Student: The target is a phasin domain-containing protein from Fusarium, possibly just one domain of it. The binder is an 80-residue minibinder.

Target: MASSNKSNRAASTARDFNNTLSSIPAFEAMRFTANYARIAQAELQNCVYQELMVAVKEAANLLPDTFDEWPAEAEEINTRMEEKLKDFDKLAGGFKKFVENARVAAKSQR

Starting binder: MSKIAKIFYKFFLFAFFFDDDDIEKAAKYFLERLEEEGIEEPTPETIARFVNEYLEKNGIELDEDDLKGLYEIFYYIFVN

What is the site like?

Tutor: It is mostly helical, with nonpolar side chains bordered by polar ones. All structures and binding effects here come from prediction, not laboratory measurement. Replacements are always in the binder, and the residues they contact are the target's.

Student: Leu13, in helix 1, touches Met53, Val56 and Lys57; loop residue Asp20 grazes Arg31 and Asn35. Does Leu13Val + Asp20Glu raise, lower or preserve binding?

Tutor: It lowers predicted binding, so the start remains the running best. No reliable pose emerges. Shorter valine may not reach leucine's partners.

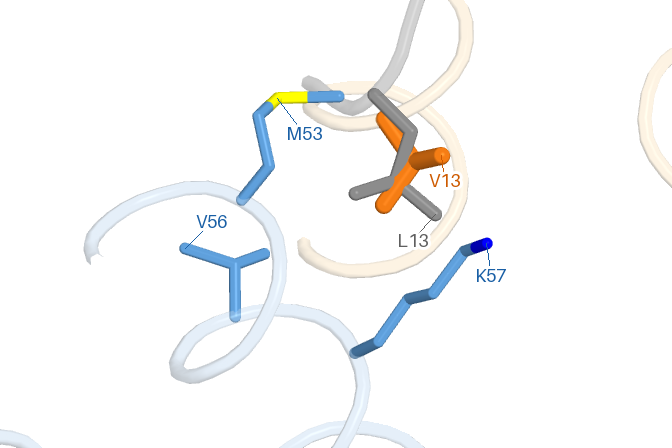
Leu13Val near target Met53, Val56 and Lys57, with the old side chain gray, the new orange and the target blue. Here and below, any dashes link polar atoms that lie close in one sampled model; some don't hold up in repeat predictions, and the text doesn't count them.

Student: Glu32, in helix 2, has no lasting target contact. What's the verdict on Glu32Met?

Tutor: Favorable: stronger predicted binding, and a new running best. Met32 makes no lasting contact either, so any benefit is presumably indirect.

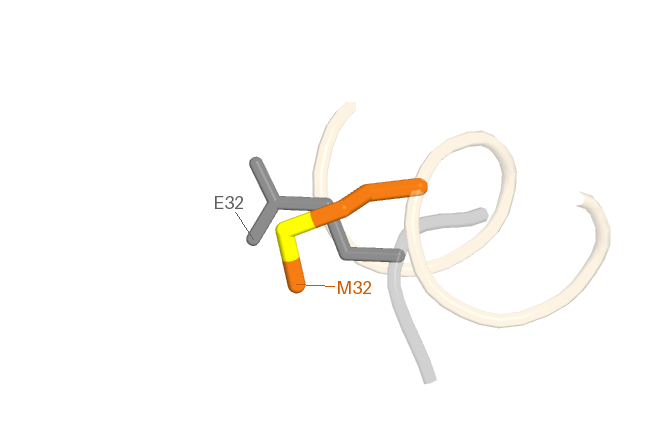
Glu32Met, with no target residue close enough to draw.

Student: Loop residue Lys3 hydrogen-bonds to Asp65, backbone to backbone; Gly69, in helix 4, has no stable partner. Lys3Ser + Gly69Ile: keep or toss?

Tutor: Keep both; predicted binding improves greatly. Ser3 retains that bond, Ile69 finds no partner, and binder Ile4 and Tyr76 gain hydrogen bonds to Gln109 and Ala105, respectively. Replacing glycine may steady the helix, but neither replacement can be credited alone.

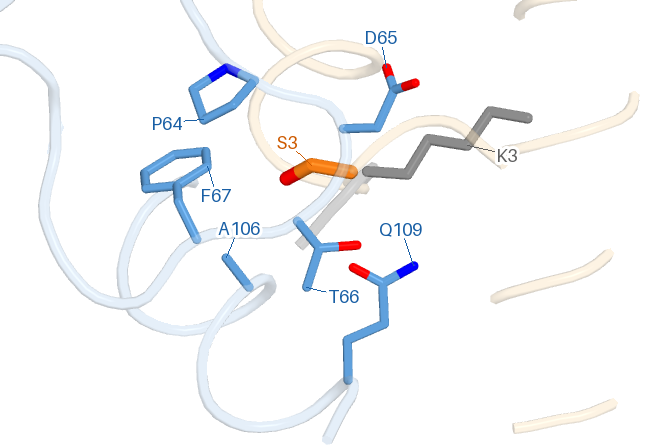
Lys3Ser near target Asp65, Thr66 and Gln109.

Student: Loop residue Ser2 brushes Asp65 and Gln109; Ala15, in helix 1, rests against Thr33 and Ala34. Before I order Ser2Asn + Ala15Glu, does it hurt binding?

Tutor: Yes, predicted binding suffers, so we drop it. Asn2 only skims Asp65, and Glu15 trades alanine's contacts for a hydrogen bond to Tyr49. A large, charged side chain may suit that spot poorly.

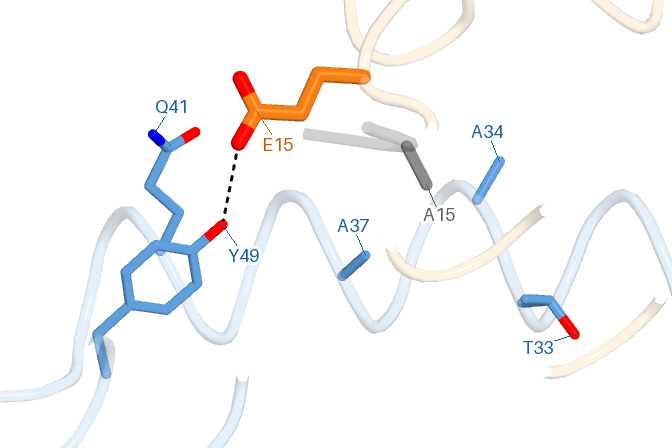
Ala15Glu near target Thr33, Ala34 and Tyr49.

Student: Phe16, in helix 1, lies against Ala37 and Gln41. Does Phe16Glu strengthen, weaken or preserve binding?

Tutor: It sharply weakens predicted binding and is discarded. The binder has no dependable placement, probably because a carboxylate cannot replace the ring's nonpolar surface.

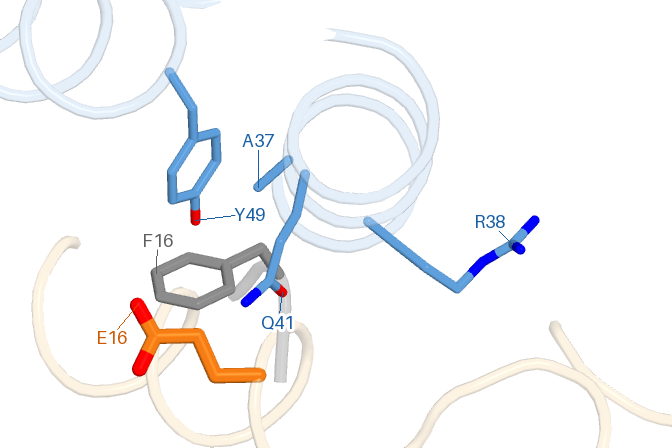
Phe16Glu near target Ala37 and Gln41.

Student: Ser2 is still only brushing Asp65 and Gln109. Ile4, in helix 1, touches Ala105, Ala106 and Gln109. Your verdict on Ser2Trp + Ile4Phe?

Tutor: Indifferent: no real predicted change, so the running best stands. Trp2 leans on Asp65 and gains a backbone hydrogen bond to Gln109, while Phe4 loses Ala106. This edge seems to accept bulk without rewarding it.

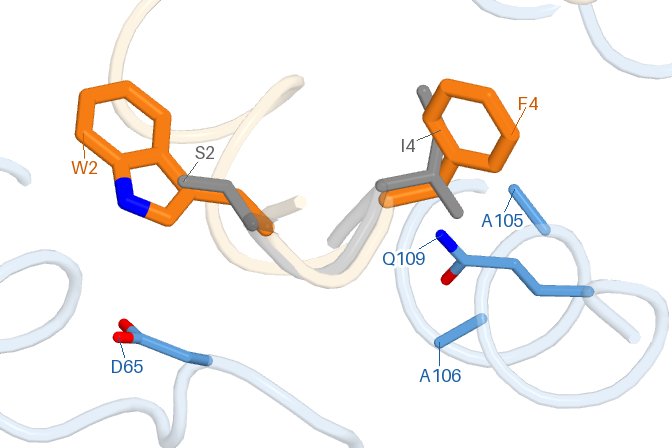
Ser2Trp + Ile4Phe near target Asp65, Ala105, Ala106 and Gln109.

Student: Phe12, in helix 1, nestles among Thr33, Tyr36, Ala37, Leu52, Met53, Val56 and Phe98. Keep or toss Phe12Tyr?

Tutor: Either; predicted binding is about the same, and Phe12 stays. Tyrosine keeps those partners, suggesting the ring does the work and the hydroxyl is merely tolerated.

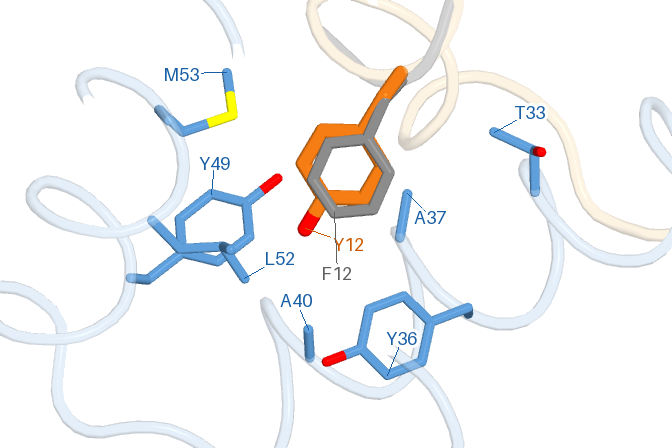
Phe12Tyr near target Thr33, Tyr36, Leu52 and Met53.

Student: Phe16 covers Ala37 and Gln41. Tyr76, in helix 4, touches Ala26 and Gln109 and hydrogen-bonds to Ala105's backbone. Would Phe16Gly + Tyr76Gln hurt?

Tutor: Yes, predicted binding suffers badly, and the pair is dropped. The binder docks differently, with Gln76 meeting Gln50 and Met53, and Gly16 grazing Ala26, Ala29 and Asn101. Glycine removes a ring and may loosen the helix.

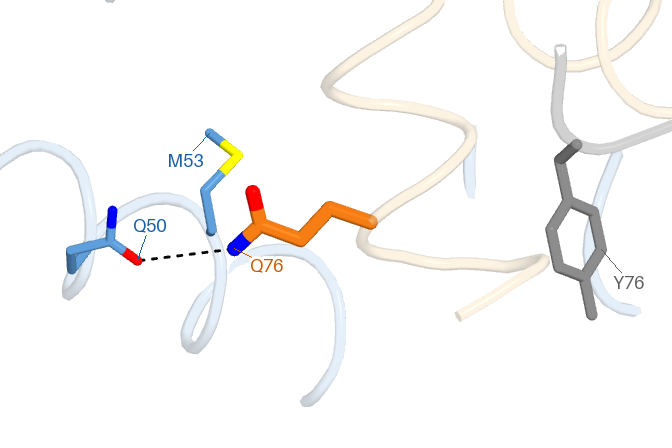
Tyr76Gln in an overlay with target Gln50 and Met53.

Student: In helix 2, Ile23 contacts Phe27, Met30, Arg31 and Ala34, and Glu24 contacts Phe27. Does Ile23Thr + Glu24Arg raise, lower or preserve binding?

Tutor: It lowers predicted binding greatly, leaving no trustworthy pose, so we move on without it. Threonine offers less nonpolar surface, and the charge reversal could also contribute.

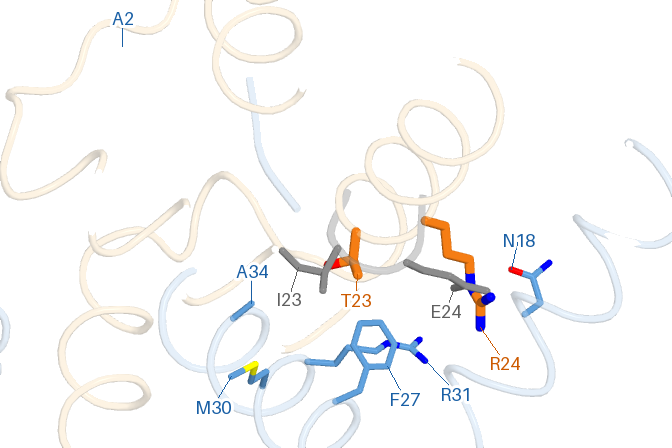
Ile23Thr + Glu24Arg near target Phe27, Met30 and Arg31.

Student: Binder Ala27, also in helix 2, touches Leu21 and Phe27. What's the verdict on Ala27Leu?

Tutor: Indifferent in the predictions, so alanine stays. Leucine meets the same partners while binder Ile23 loses Arg31 and Ala34, perhaps offsetting the added surface.

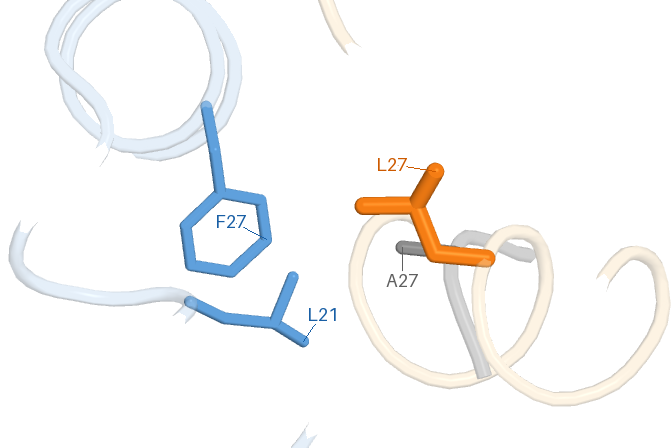
Ala27Leu near target Leu21 and Phe27.

Student: Back to Phe16, on Ala37 and Gln41, and Tyr76, on Ala26, Ala105 and Gln109. Phe16Pro + Tyr76His: keep or toss?

Tutor: Toss; predicted binding is far worse, with no settled pose. Proline can disrupt helices, and losing the Phe16 ring is again a likely cause, though histidine may contribute.

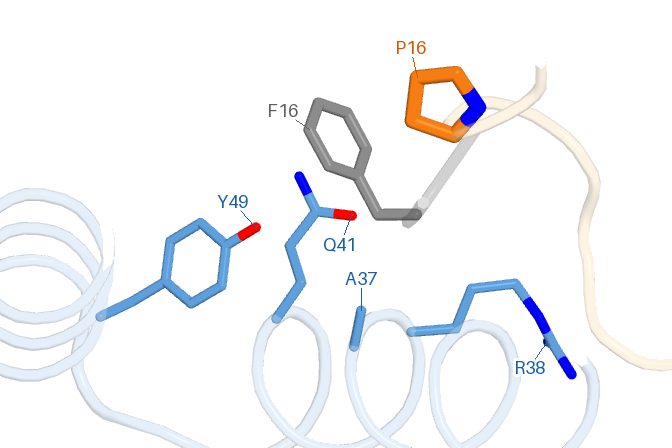
Phe16Pro in an overlay with target Ala37 and Gln41.

Student: Tyr9, in helix 1, sits among Val56, Ala59, Ala60, Leu63, Trp70, Phe98 and Ala102, hydrogen-bonding to Asn78. Before ordering Tyr9Trp, should I expect harm?

Tutor: Yes, a large predicted loss, so Tyr9 stays. No convincing complex emerges. Tryptophan is probably too bulky for this pocket, and it lacks tyrosine's hydroxyl.

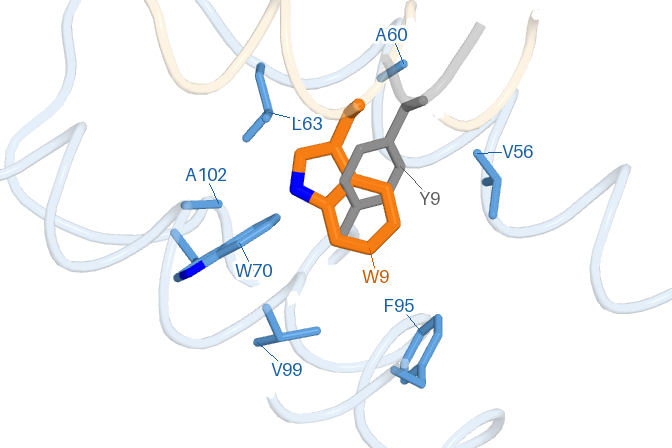
Tyr9Trp near target Val56, Leu63 and Trp70.

Student: Phe11, in helix 1, covers Met30, Thr33 and Ala34; Val79, in helix 4, has no regular partner. Which way does Phe11Ala + Val79Thr move binding?

Tutor: Down, by prediction, so it is left behind. Ala11 hardly reaches Met30 and Thr33, and Thr79 stays clear of the target. Lost nonpolar contact is the likelier cause.

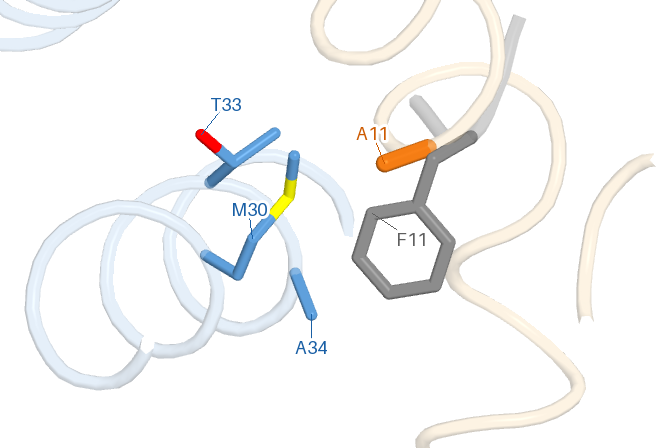
Phe11Ala near target Met30, Thr33 and Ala34.

Student: Asp20 now forms a salt bridge with Arg38, and Ala27 touches Leu21 and Phe27. The verdict on Asp20Glu + Ala27Phe?

Tutor: Indifferent: predicted binding holds, and neither is adopted. Glu20 loses the bridge, while the new ring adds Met30. These may cancel, but tolerating Glu20 hints that Leu13Val caused the earlier loss.

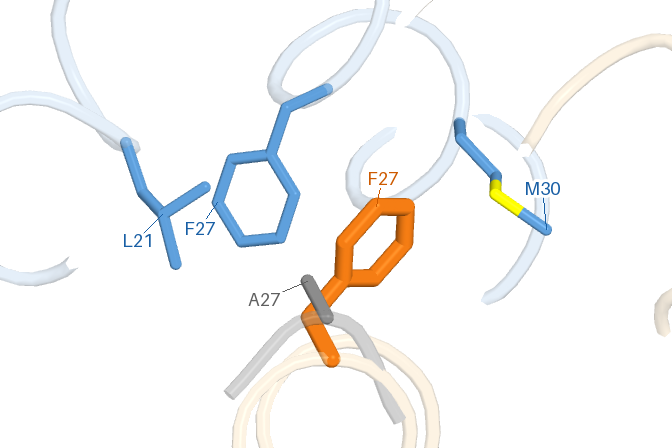
Ala27Phe near target Leu21, Phe27 and Met30.

Student: Ile4 touches Ala105, Ala106 and Gln109, while Tyr76 meets Ala26, Ala105 and Gln109. Keep or toss Ile4Leu + Tyr76Gln?

Tutor: Keep; predicted binding improves, making a new running best. Leu4 retains isoleucine's contacts, Gln76 only skims the target, and binder Asp19 and Phe78 gain Arg38 and Phe17, respectively. Leucine may favor the helix, though the credit cannot be divided. Tyr76 appears dispensable, which points to Phe16Gly in the earlier pairing.

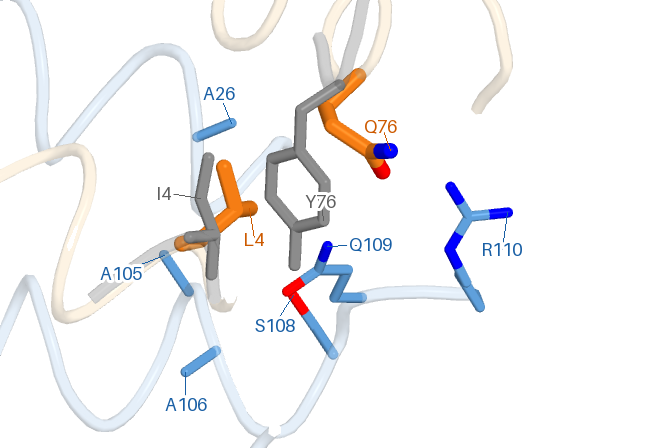
Ile4Leu + Tyr76Gln near target Ala26, Ala105, Ala106 and Gln109.

Student: Ser3 touches Thr66 and bonds to Asp65's backbone; Phe8, in helix 1, contacts Ala26, Ala29, Met30 and Ala105. Does Ser3Lys + Phe8Lys hurt?

Tutor: Yes, predicted binding falls steeply, and we discard it. The pose becomes uncertain. Earlier designs docked with Lys3, so putting a charge on Phe8's nonpolar patch is the stronger suspect.

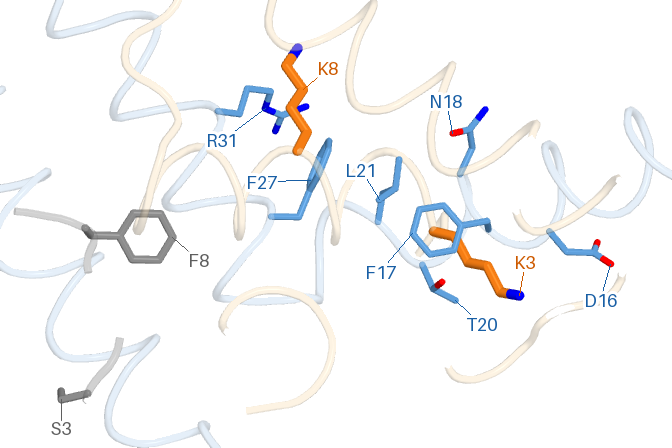
Ser3Lys + Phe8Lys in an overlay with target Phe17, Leu21 and Phe27.

Student: Glu35, in helix 2, touches Ala10, forms a salt bridge with Arg9 and hydrogen-bonds to Thr13. Asn80, in the terminal loop, has no lasting partner. Does Glu35Lys + Asn80Gln raise, lower or preserve binding?

Tutor: It preserves predicted binding, and the running best is unchanged. Lys35 loses those contacts, and Gln80 just brushes Ile24, Pro25 and Ser108. The salt bridge may add little because water competes for exposed charges.

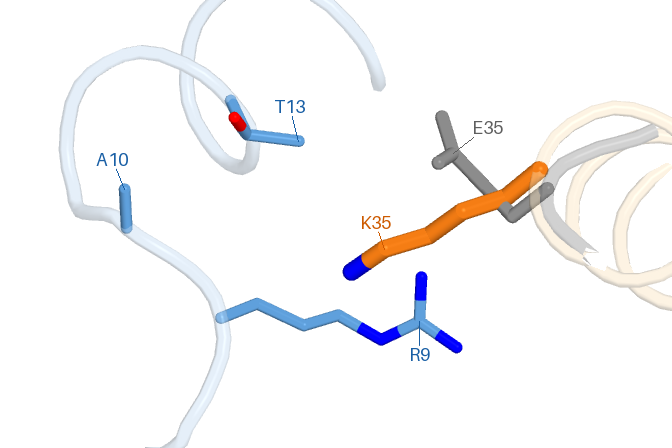
Glu35Lys near target Arg9, Ala10 and Thr13.

Student: Which design is best overall?

Tutor: The one carrying Lys3Ser + Ile4Leu + Glu32Met + Gly69Ile + Tyr76Gln, confidently modelled and predicted to bind far better than the start.

Final binder: MSSLAKIFYKFFLFAFFFDDDDIEKAAKYFLMRLEEEGIEEPTPETIARFVNEYLEKNGIELDEDDLKILYEIFYQIFVN

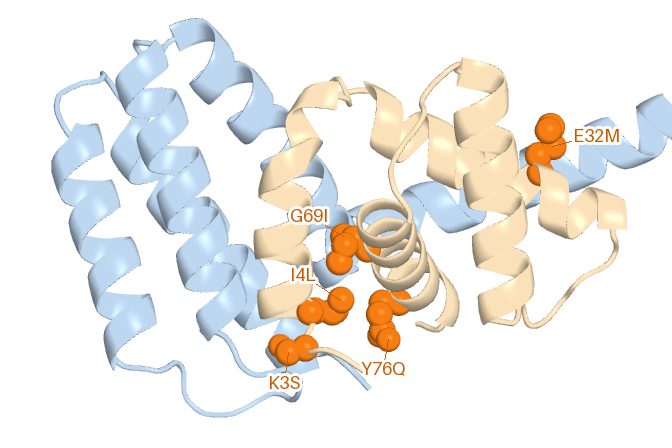
The final complex, with the target pale blue, the binder pale orange and the changed side chains as orange spheres.

Student: So what does this target want?

Tutor: The predictions favor an aromatic face on binder helix 1: Phe8 and Phe11 around target Met30, Tyr9 by target Trp70 and Asn78, phenylalanine or tyrosine at 12, and Phe16 by target Gln41. Paired replacements suggest, less firmly, keeping nonpolar Leu13 and Ile23 and a small Ala15. The best design also has Leu4 against target Ala105 and Ala106, a backbone bond from Ser3 to target Asp65, and Met32 and Ile69 without direct contact.

Extra bulk at binder positions 2, 4 and 27 brings no predicted gain, and the salt bridges from 20 and 35 look optional. The predictions argue against enlarging Tyr9, replacing Phe16 with glutamate, glycine or proline, and shrinking or charging the nonpolar side chains that carry the interface.